# Nanobody variants at the ferredoxin interface

The target was ferredoxin: MAYKIEINGAECISCGVCEATCPEVYKMNDEGKSVPIQPVIEDLGCAQEAADNCPVQCITITEQ

The starting nanobody, numbered sequentially along its chain, was: QVKLEESGGGSVQTGGSLRLTCAASGRTEDLVYMGWFRQAPGKEREFVSGIQFDNGRRGYADSVKGRFTISRDNAKNTVDLQMNSLKPEDTAIYYCAALERYLLGGRIRVEMYWGQGTQVTVSS

The two are predicted to dock like this:
Amino acid sequence: MAYKIEINGAECISCGVCEATCPEVYKMNDEGKSVPIQPVIEDLGCAQEAADNCPVQCITITEQ
Amino acid sequence: QVKLEESGGGSVQTGGSLRLTCAASGRTEDLVYMGWFRQAPGKEREFVSGIQFDNGRRGYADSVKGRFTISRDNAKNTVDLQMNSLKPEDTAIYYCAALERYLLGGRIRVEMYWGQGTQVTVSS
Repeated sequence: MAYKIEINGAECISCGVCEATCPEVYKMNDEGKSVPIQPVIEDLGCAQEAADNCPVQCITITEQ
Repeated sequence: QVKLEESGGGSVQTGGSLRLTCAASGRTEDLVYMGWFRQAPGKEREFVSGIQFDNGRRGYADSVKGRFTISRDNAKNTVDLQMNSLKPEDTAIYYCAALERYLLGGRIRVEMYWGQGTQVTVSS
């Protein structure tokens, strides 16, 4: 299964929780916004847990 | 269990400066982030700036970059927002926010706390 990760950077509050929860999937860029390391992944791992814990719900994961 | 108190709001003319302070009290040991949001009349609340506690990384909304600076007192759970070169568009109620991150039953939990807000008014 492939999973697409989309992040609304305008809504991101620069809190870093996604990177702390799932550093293999999410990183904070130089603007302080969350971005996916790879926009499409084969294994969810911790990715959904990080998305669920986003305090502003700016991360969406969809099955491809 | 976390209380946030904002101070420093007020009225200034365009080009002026204000410094907001937010103090966190109560159960603060799991706080990982504090930040500022604002809400102008008729608009949705928007992110202004935030700071991560463990690494000091800071974020800013595009509309305030270069004019606002967030800083944290390393001895306290307080953050300051230094607001320079203020514009009428910065007029809003400014809210402090804080995040807890902790484990409960082996699962990560994240909670967001809000202050009651402080008014900032910038006149022409």

All structures and binding outcomes here came from computational prediction, not from measurement.

## CDR1 and CDR3

Within the binder, the Y33D and I108D changes together greatly decreased predicted affinity. Y33 had lain against target I13, S14 and C15 and hydrogen bonded to the I13 backbone, while I108 had rested on target T21. The variant could not be placed reliably. Ferredoxin is acidic, so exchanging largely nonpolar side chains for carboxylates may have added repulsion as well as removing packing.

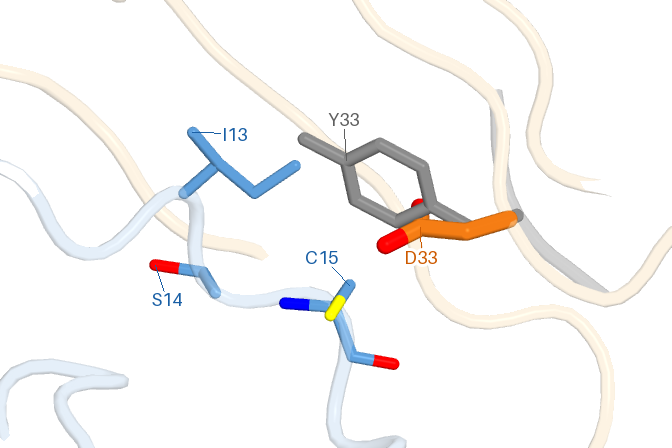
Y33D near target I13, S14 and C15, with the variant laid onto the earlier design's pose, the old side chain gray, the new one orange and target residues blue. Dashes in these pictures mark polar contacts in a single prediction; a bond that most other predictions lack is treated as absent in the text.

With V32I and R101M, the binder was predicted to bind more strongly. Binder I32 just reached target C15 and V17, where valine had made no consistent contact. M101 gave up arginine's hydrogen bond to target T21 but kept V17 and added A20. Nonpolar side chains plausibly suited this nonpolar helix surface, though neither change was tested alone. Both were carried forward.

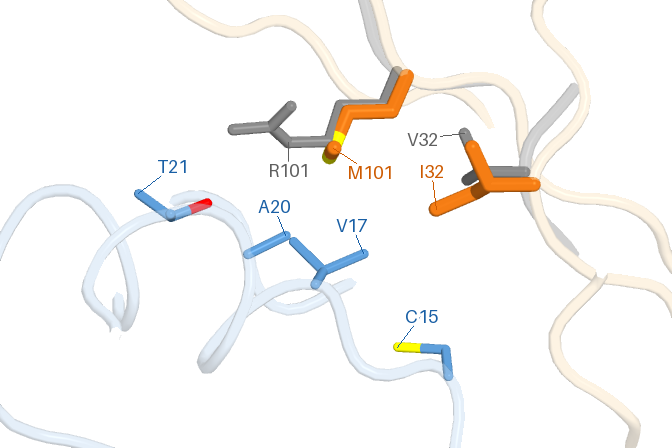
R101M and V32I beside target C15, V17, A20 and T21.

## CDR2 position 59 and CDR3 position 99

Following Y33G and G59W, the modelled complex showed severely impaired binding, and the previous design was kept. Glycine removed the ring that had covered target I13 to C15, while tryptophan added bulk where binder G59 had only grazed target S14 and E31. No trustworthy binding arrangement emerged, and either change could have been responsible.

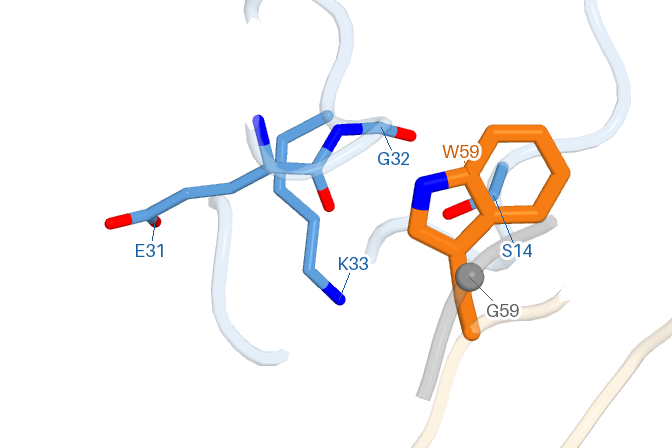
G59W with target S14, E31, G32 and K33.

In simulations, the R58K and L99F variant was predicted to bind far less favorably than the best design so far. Binder position 58 remained peripheral, brushing target E31 as well as G32. F99 kept leucine's contacts with target C15 and P55 and added I13. The contacts did not explain the loss, although a rigid ring might have fitted this spot poorly.

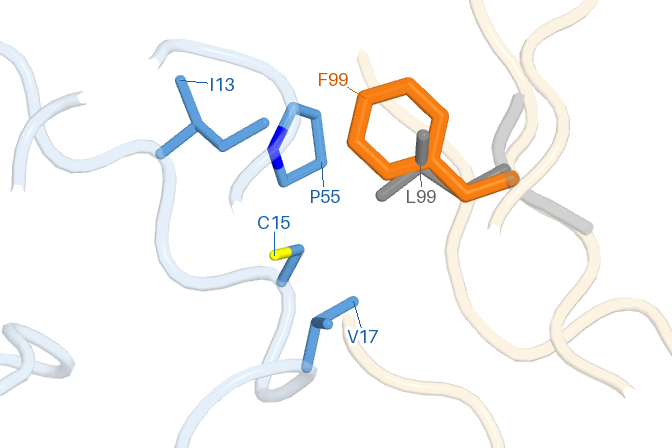
L99F with target I13, C15, V17 and P55.

L99F paired with I108V gave a computed outcome that was strongly negative for binding. F99 again reached target I13. V108 kept target T21 and the backbone hydrogen bond to N53, adding another to E49. Binder R57 also gained contact with target G32, and binder M112 with P55. Extra contacts had not meant a better design, and suspicion fell on the shared L99F. Neither variant was kept.

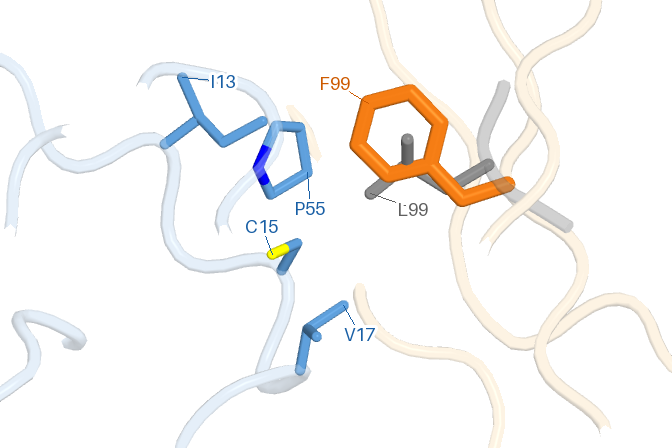
L99F, in the variant carrying I108V, with target I13, C15, V17 and P55.

The predicted consequence of G59R alone was greatly weakened binding. Where glycine had scarcely met the target, arginine hydrogen bonded to the target C12 backbone and pressed against S14 and K33. Binder Q52 also settled against target S14. However, R59 brought its positive charge close to that of target K33. Repulsion, crowding or the loss of glycine's backbone freedom could have outweighed the gains, and G59 was retained.

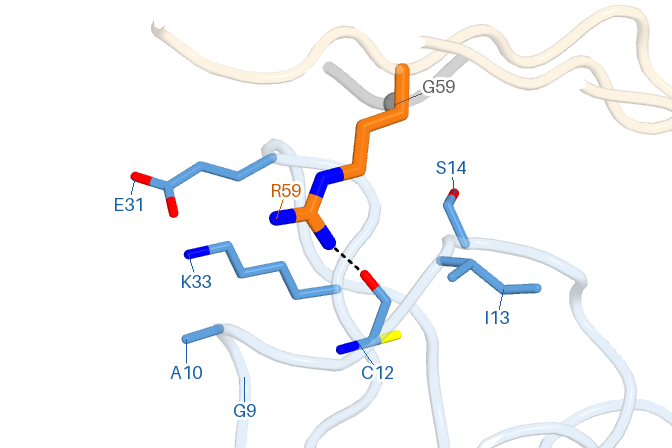
G59R among target residues including C12, S14, E31 and K33.

The L99S change sharply decreased the binder's predicted affinity. Leucine had covered target C15 and P55, whereas the small, polar serine only skimmed P55. Binder M112 gained contact with that proline, apparently without compensating. This single change suggested that position 99 needed nonpolar bulk, and leucine stayed.

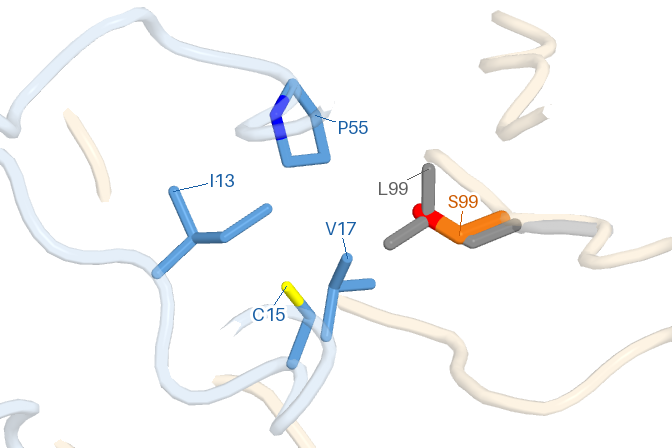
L99S with target I13, C15, V17 and P55.

## CDR1 position 33

Edited by I32M and Y33I, the binder was expected to bind much less strongly, and both changes were dropped. The light contacts of binder I32 with target C15 and V17 and the broader ones of Y33 gave way to an uncertain pose. Isoleucine is nonpolar but offers neither a flat ring nor a side-chain hydrogen bond donor. That may have mattered, though M32 could also have contributed.

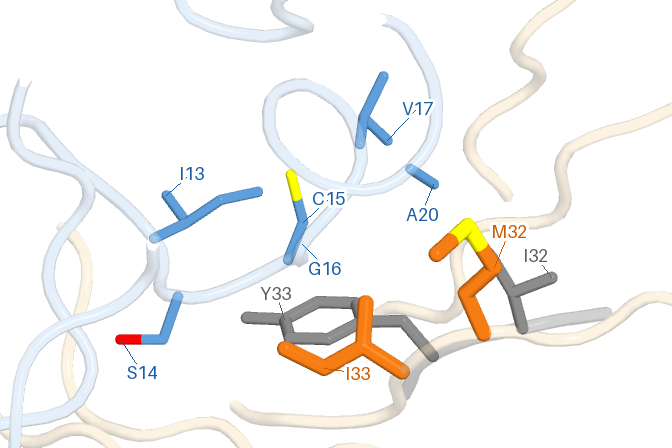
Y33I and I32M beside target I13 to V17 and A20.

Following Y33F and R57K, the modelled complex showed impaired binding, and the pair was set aside. F33 still lay against target I13, S14 and C15 but lacked the hydroxyl that had bonded to the I13 backbone. K57 lost arginine's salt bridge to target E19 and only brushed M28. Each change removed a polar interaction, so their costs could not be separated.

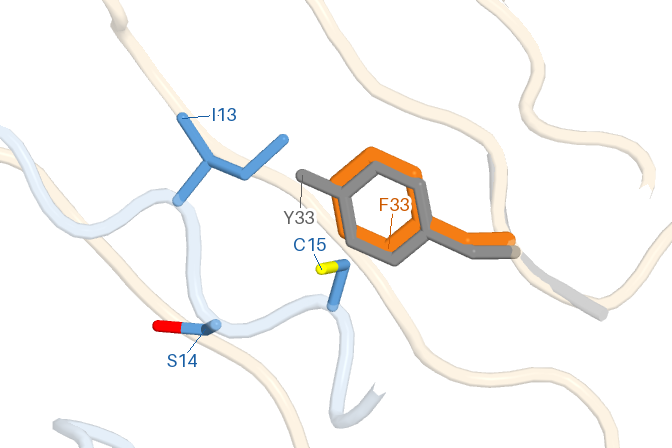
Y33F with target I13, S14 and C15.

The Y33W variant was predicted to bind more favorably than the best design so far, and replaced it. Tryptophan preserved the hydrogen bond to the target I13 backbone, which its ring NH can donate, and the packing against I13 and C15, though not S14. Its broader ring probably covered this nonpolar patch better.

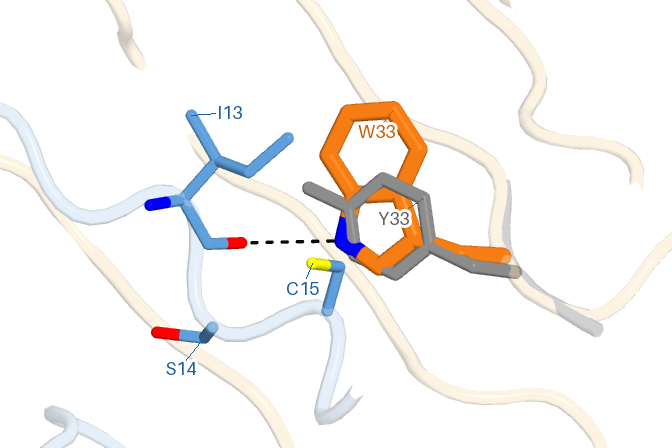
Y33W with target I13, S14 and C15.

## CDR2 and the edges of CDR3

Computed against the best design so far, R58T with R107K was essentially flat for binding. Binder T58 stayed in glancing contact with target E31 and G32, now also S14, while K107 lost arginine's faint contact with target E49. Both positions appeared marginal, and the pair was not adopted.

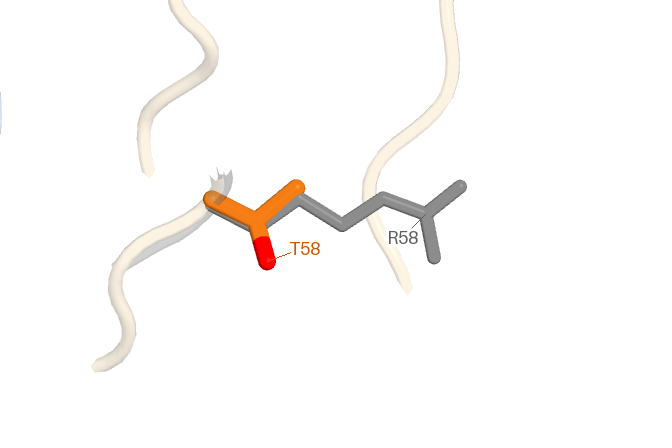
R58T, with no target residue close enough to be drawn.

The predicted consequence of Q52T with R58T was strengthened binding, and both were carried forward. Binder T52 lost glutamine's hydrogen bond to the target S14 backbone but kept its contact with C15, while T58 again sat at the rim. Since R58T had belonged to a neutral pair, Q52T was the likelier source, though it was never isolated. A compact side chain may have fitted against C15 more easily.

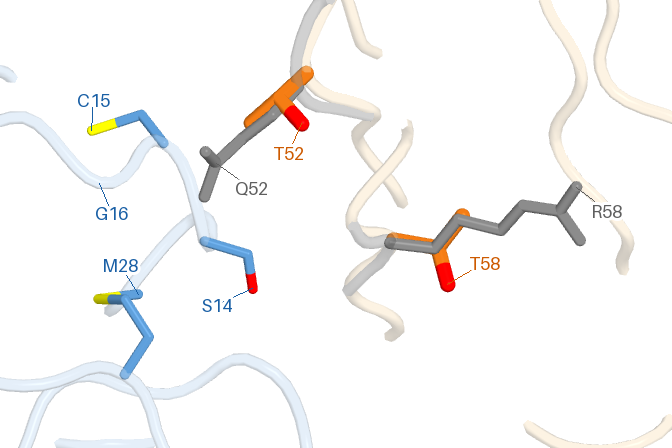
Q52T and R58T with target S14, C15, G16 and M28.

Together, the I32L and G59Q changes greatly decreased predicted affinity and were discarded. Binder L32 grazed target C15 and V17 just as isoleucine had. Q59 went beyond glycine's light touch on target S14, lying against I13 and S14 and hydrogen bonding to the E31 backbone. Meanwhile, binder F37 lost target I13, and binder R57 traded its E19 salt bridge and G32 contact for hydrogen bonds to S14. The added side chain at 59 seemed to have disturbed its neighbors.

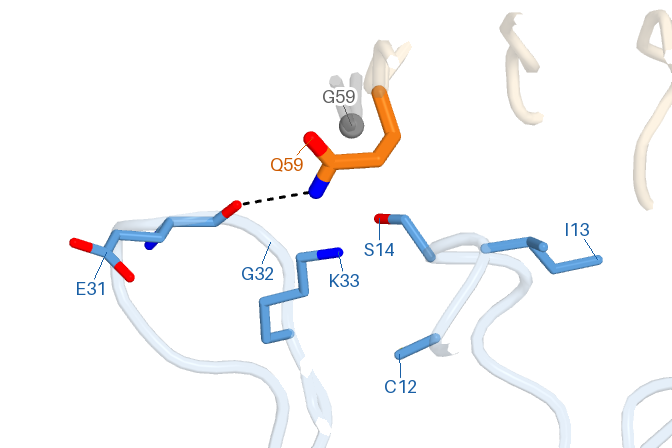
G59Q with target C12, I13, S14, E31, G32 and K33.

With R57K and G59Y, the binder was predicted to bind less strongly, so neither was kept. Y59 rested against target S14 and G32, but K57 held none of arginine's contacts with target E19, M28 and G32. Binder T52 also lost target C15. Lysine had again failed to reproduce the salt bridge, perhaps because it lacks arginine's reach and broad charged group, although tyrosine's bulk may have shared the blame.

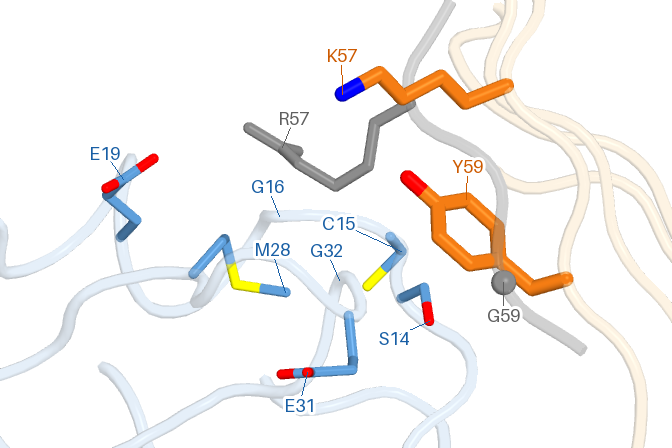
R57K and G59Y with target residues including S14, E19, M28 and G32.

Following M101S and I108L, the modelled complex showed essentially unchanged binding, and the best design so far stood. S101 lost methionine's contacts with target V17 and A20. L108 left target T21 and made a backbone hydrogen bond to N53, while binder V110 lost N53. Binder R107 gained a salt bridge to target E49, which may have offset the lost packing.

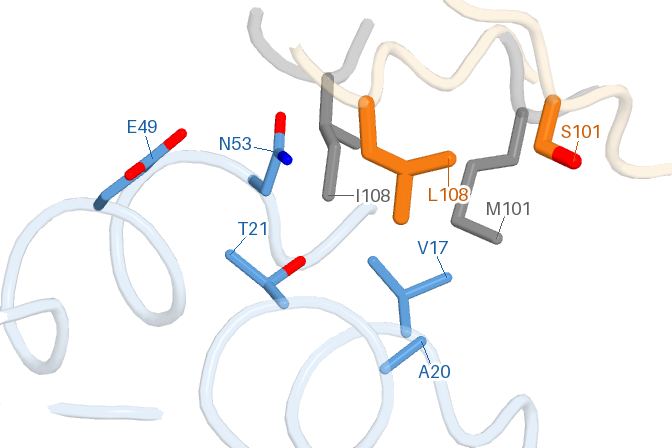
I108L and M101S with target V17, A20, T21, E49 and N53.

In simulations, the T58V variant was predicted to bind about as favorably as the best design so far and was not adopted. Valine skimmed target S14, E31 and G32 just as the similarly shaped threonine had, suggesting that the hydroxyl contributed little.

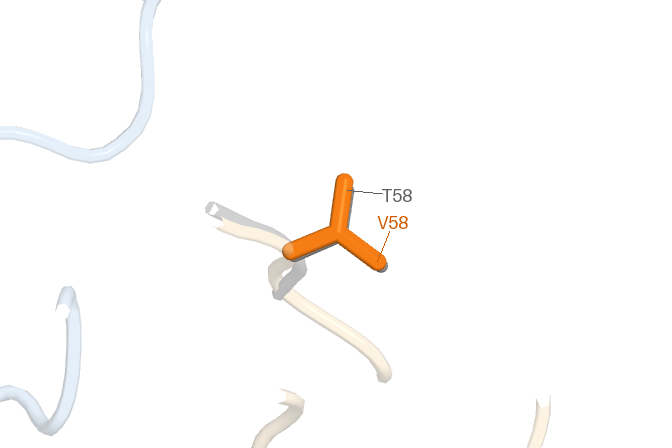
T58V, with no target residue close enough to be drawn.

## The whole interface

The best design overall carried V32I, Y33W, Q52T, R58T and R101M. It was predicted to bind far better than the starting nanobody, with a confidently modelled interface.

Its sequence was: QVKLEESGGGSVQTGGSLRLTCAASGRTEDLIWMGWFRQAPGKEREFVSGITFDNGRTGYADSVKGRFTISRDNAKNTVDLQMNSLKPEDTAIYYCAALEMYLLGGRIRVEMYWGQGTQVTVSS

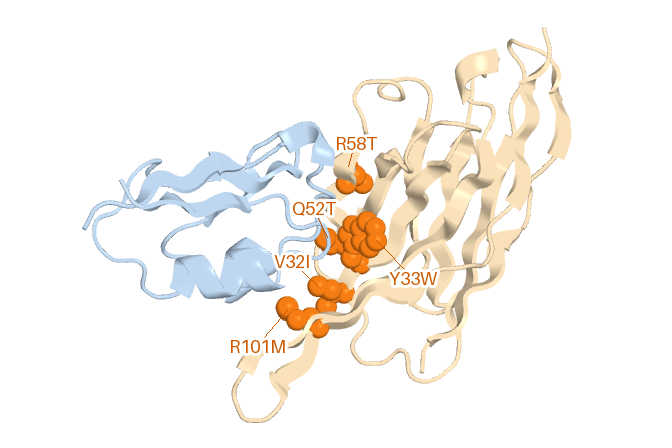
The whole final complex, with the target pale blue, the binder pale orange and side chains that differ from the start as orange spheres.

The predictions favored close nonpolar cover of target I13, C15 and P55. Binder position 33 did best with an aromatic ring able to donate a hydrogen bond to the target I13 backbone, tryptophan above tyrosine. Leucine suited position 99, over target C15 and P55, and a compact threonine at 52 belonged to the best combination. Framework F37 and F47 also covered target I13, and binder M112 met P55, though these were never varied. Arginine was favored at binder position 57 for its salt bridge to target E19, and glycine at 59, where every replacement appeared in a poorer variant.

Binder M101, I108 and V110 covered the target's helical residues V17, A20, T21 and N53, but this side appeared more adaptable, and position 58 tolerated several side chains. The predictions argued against losing the ring at 33, placing serine or probably phenylalanine at 99, and adding bulk at 59, including positive charge beside target K33. They did not reward new contacts or hydrogen bonds for their own sake.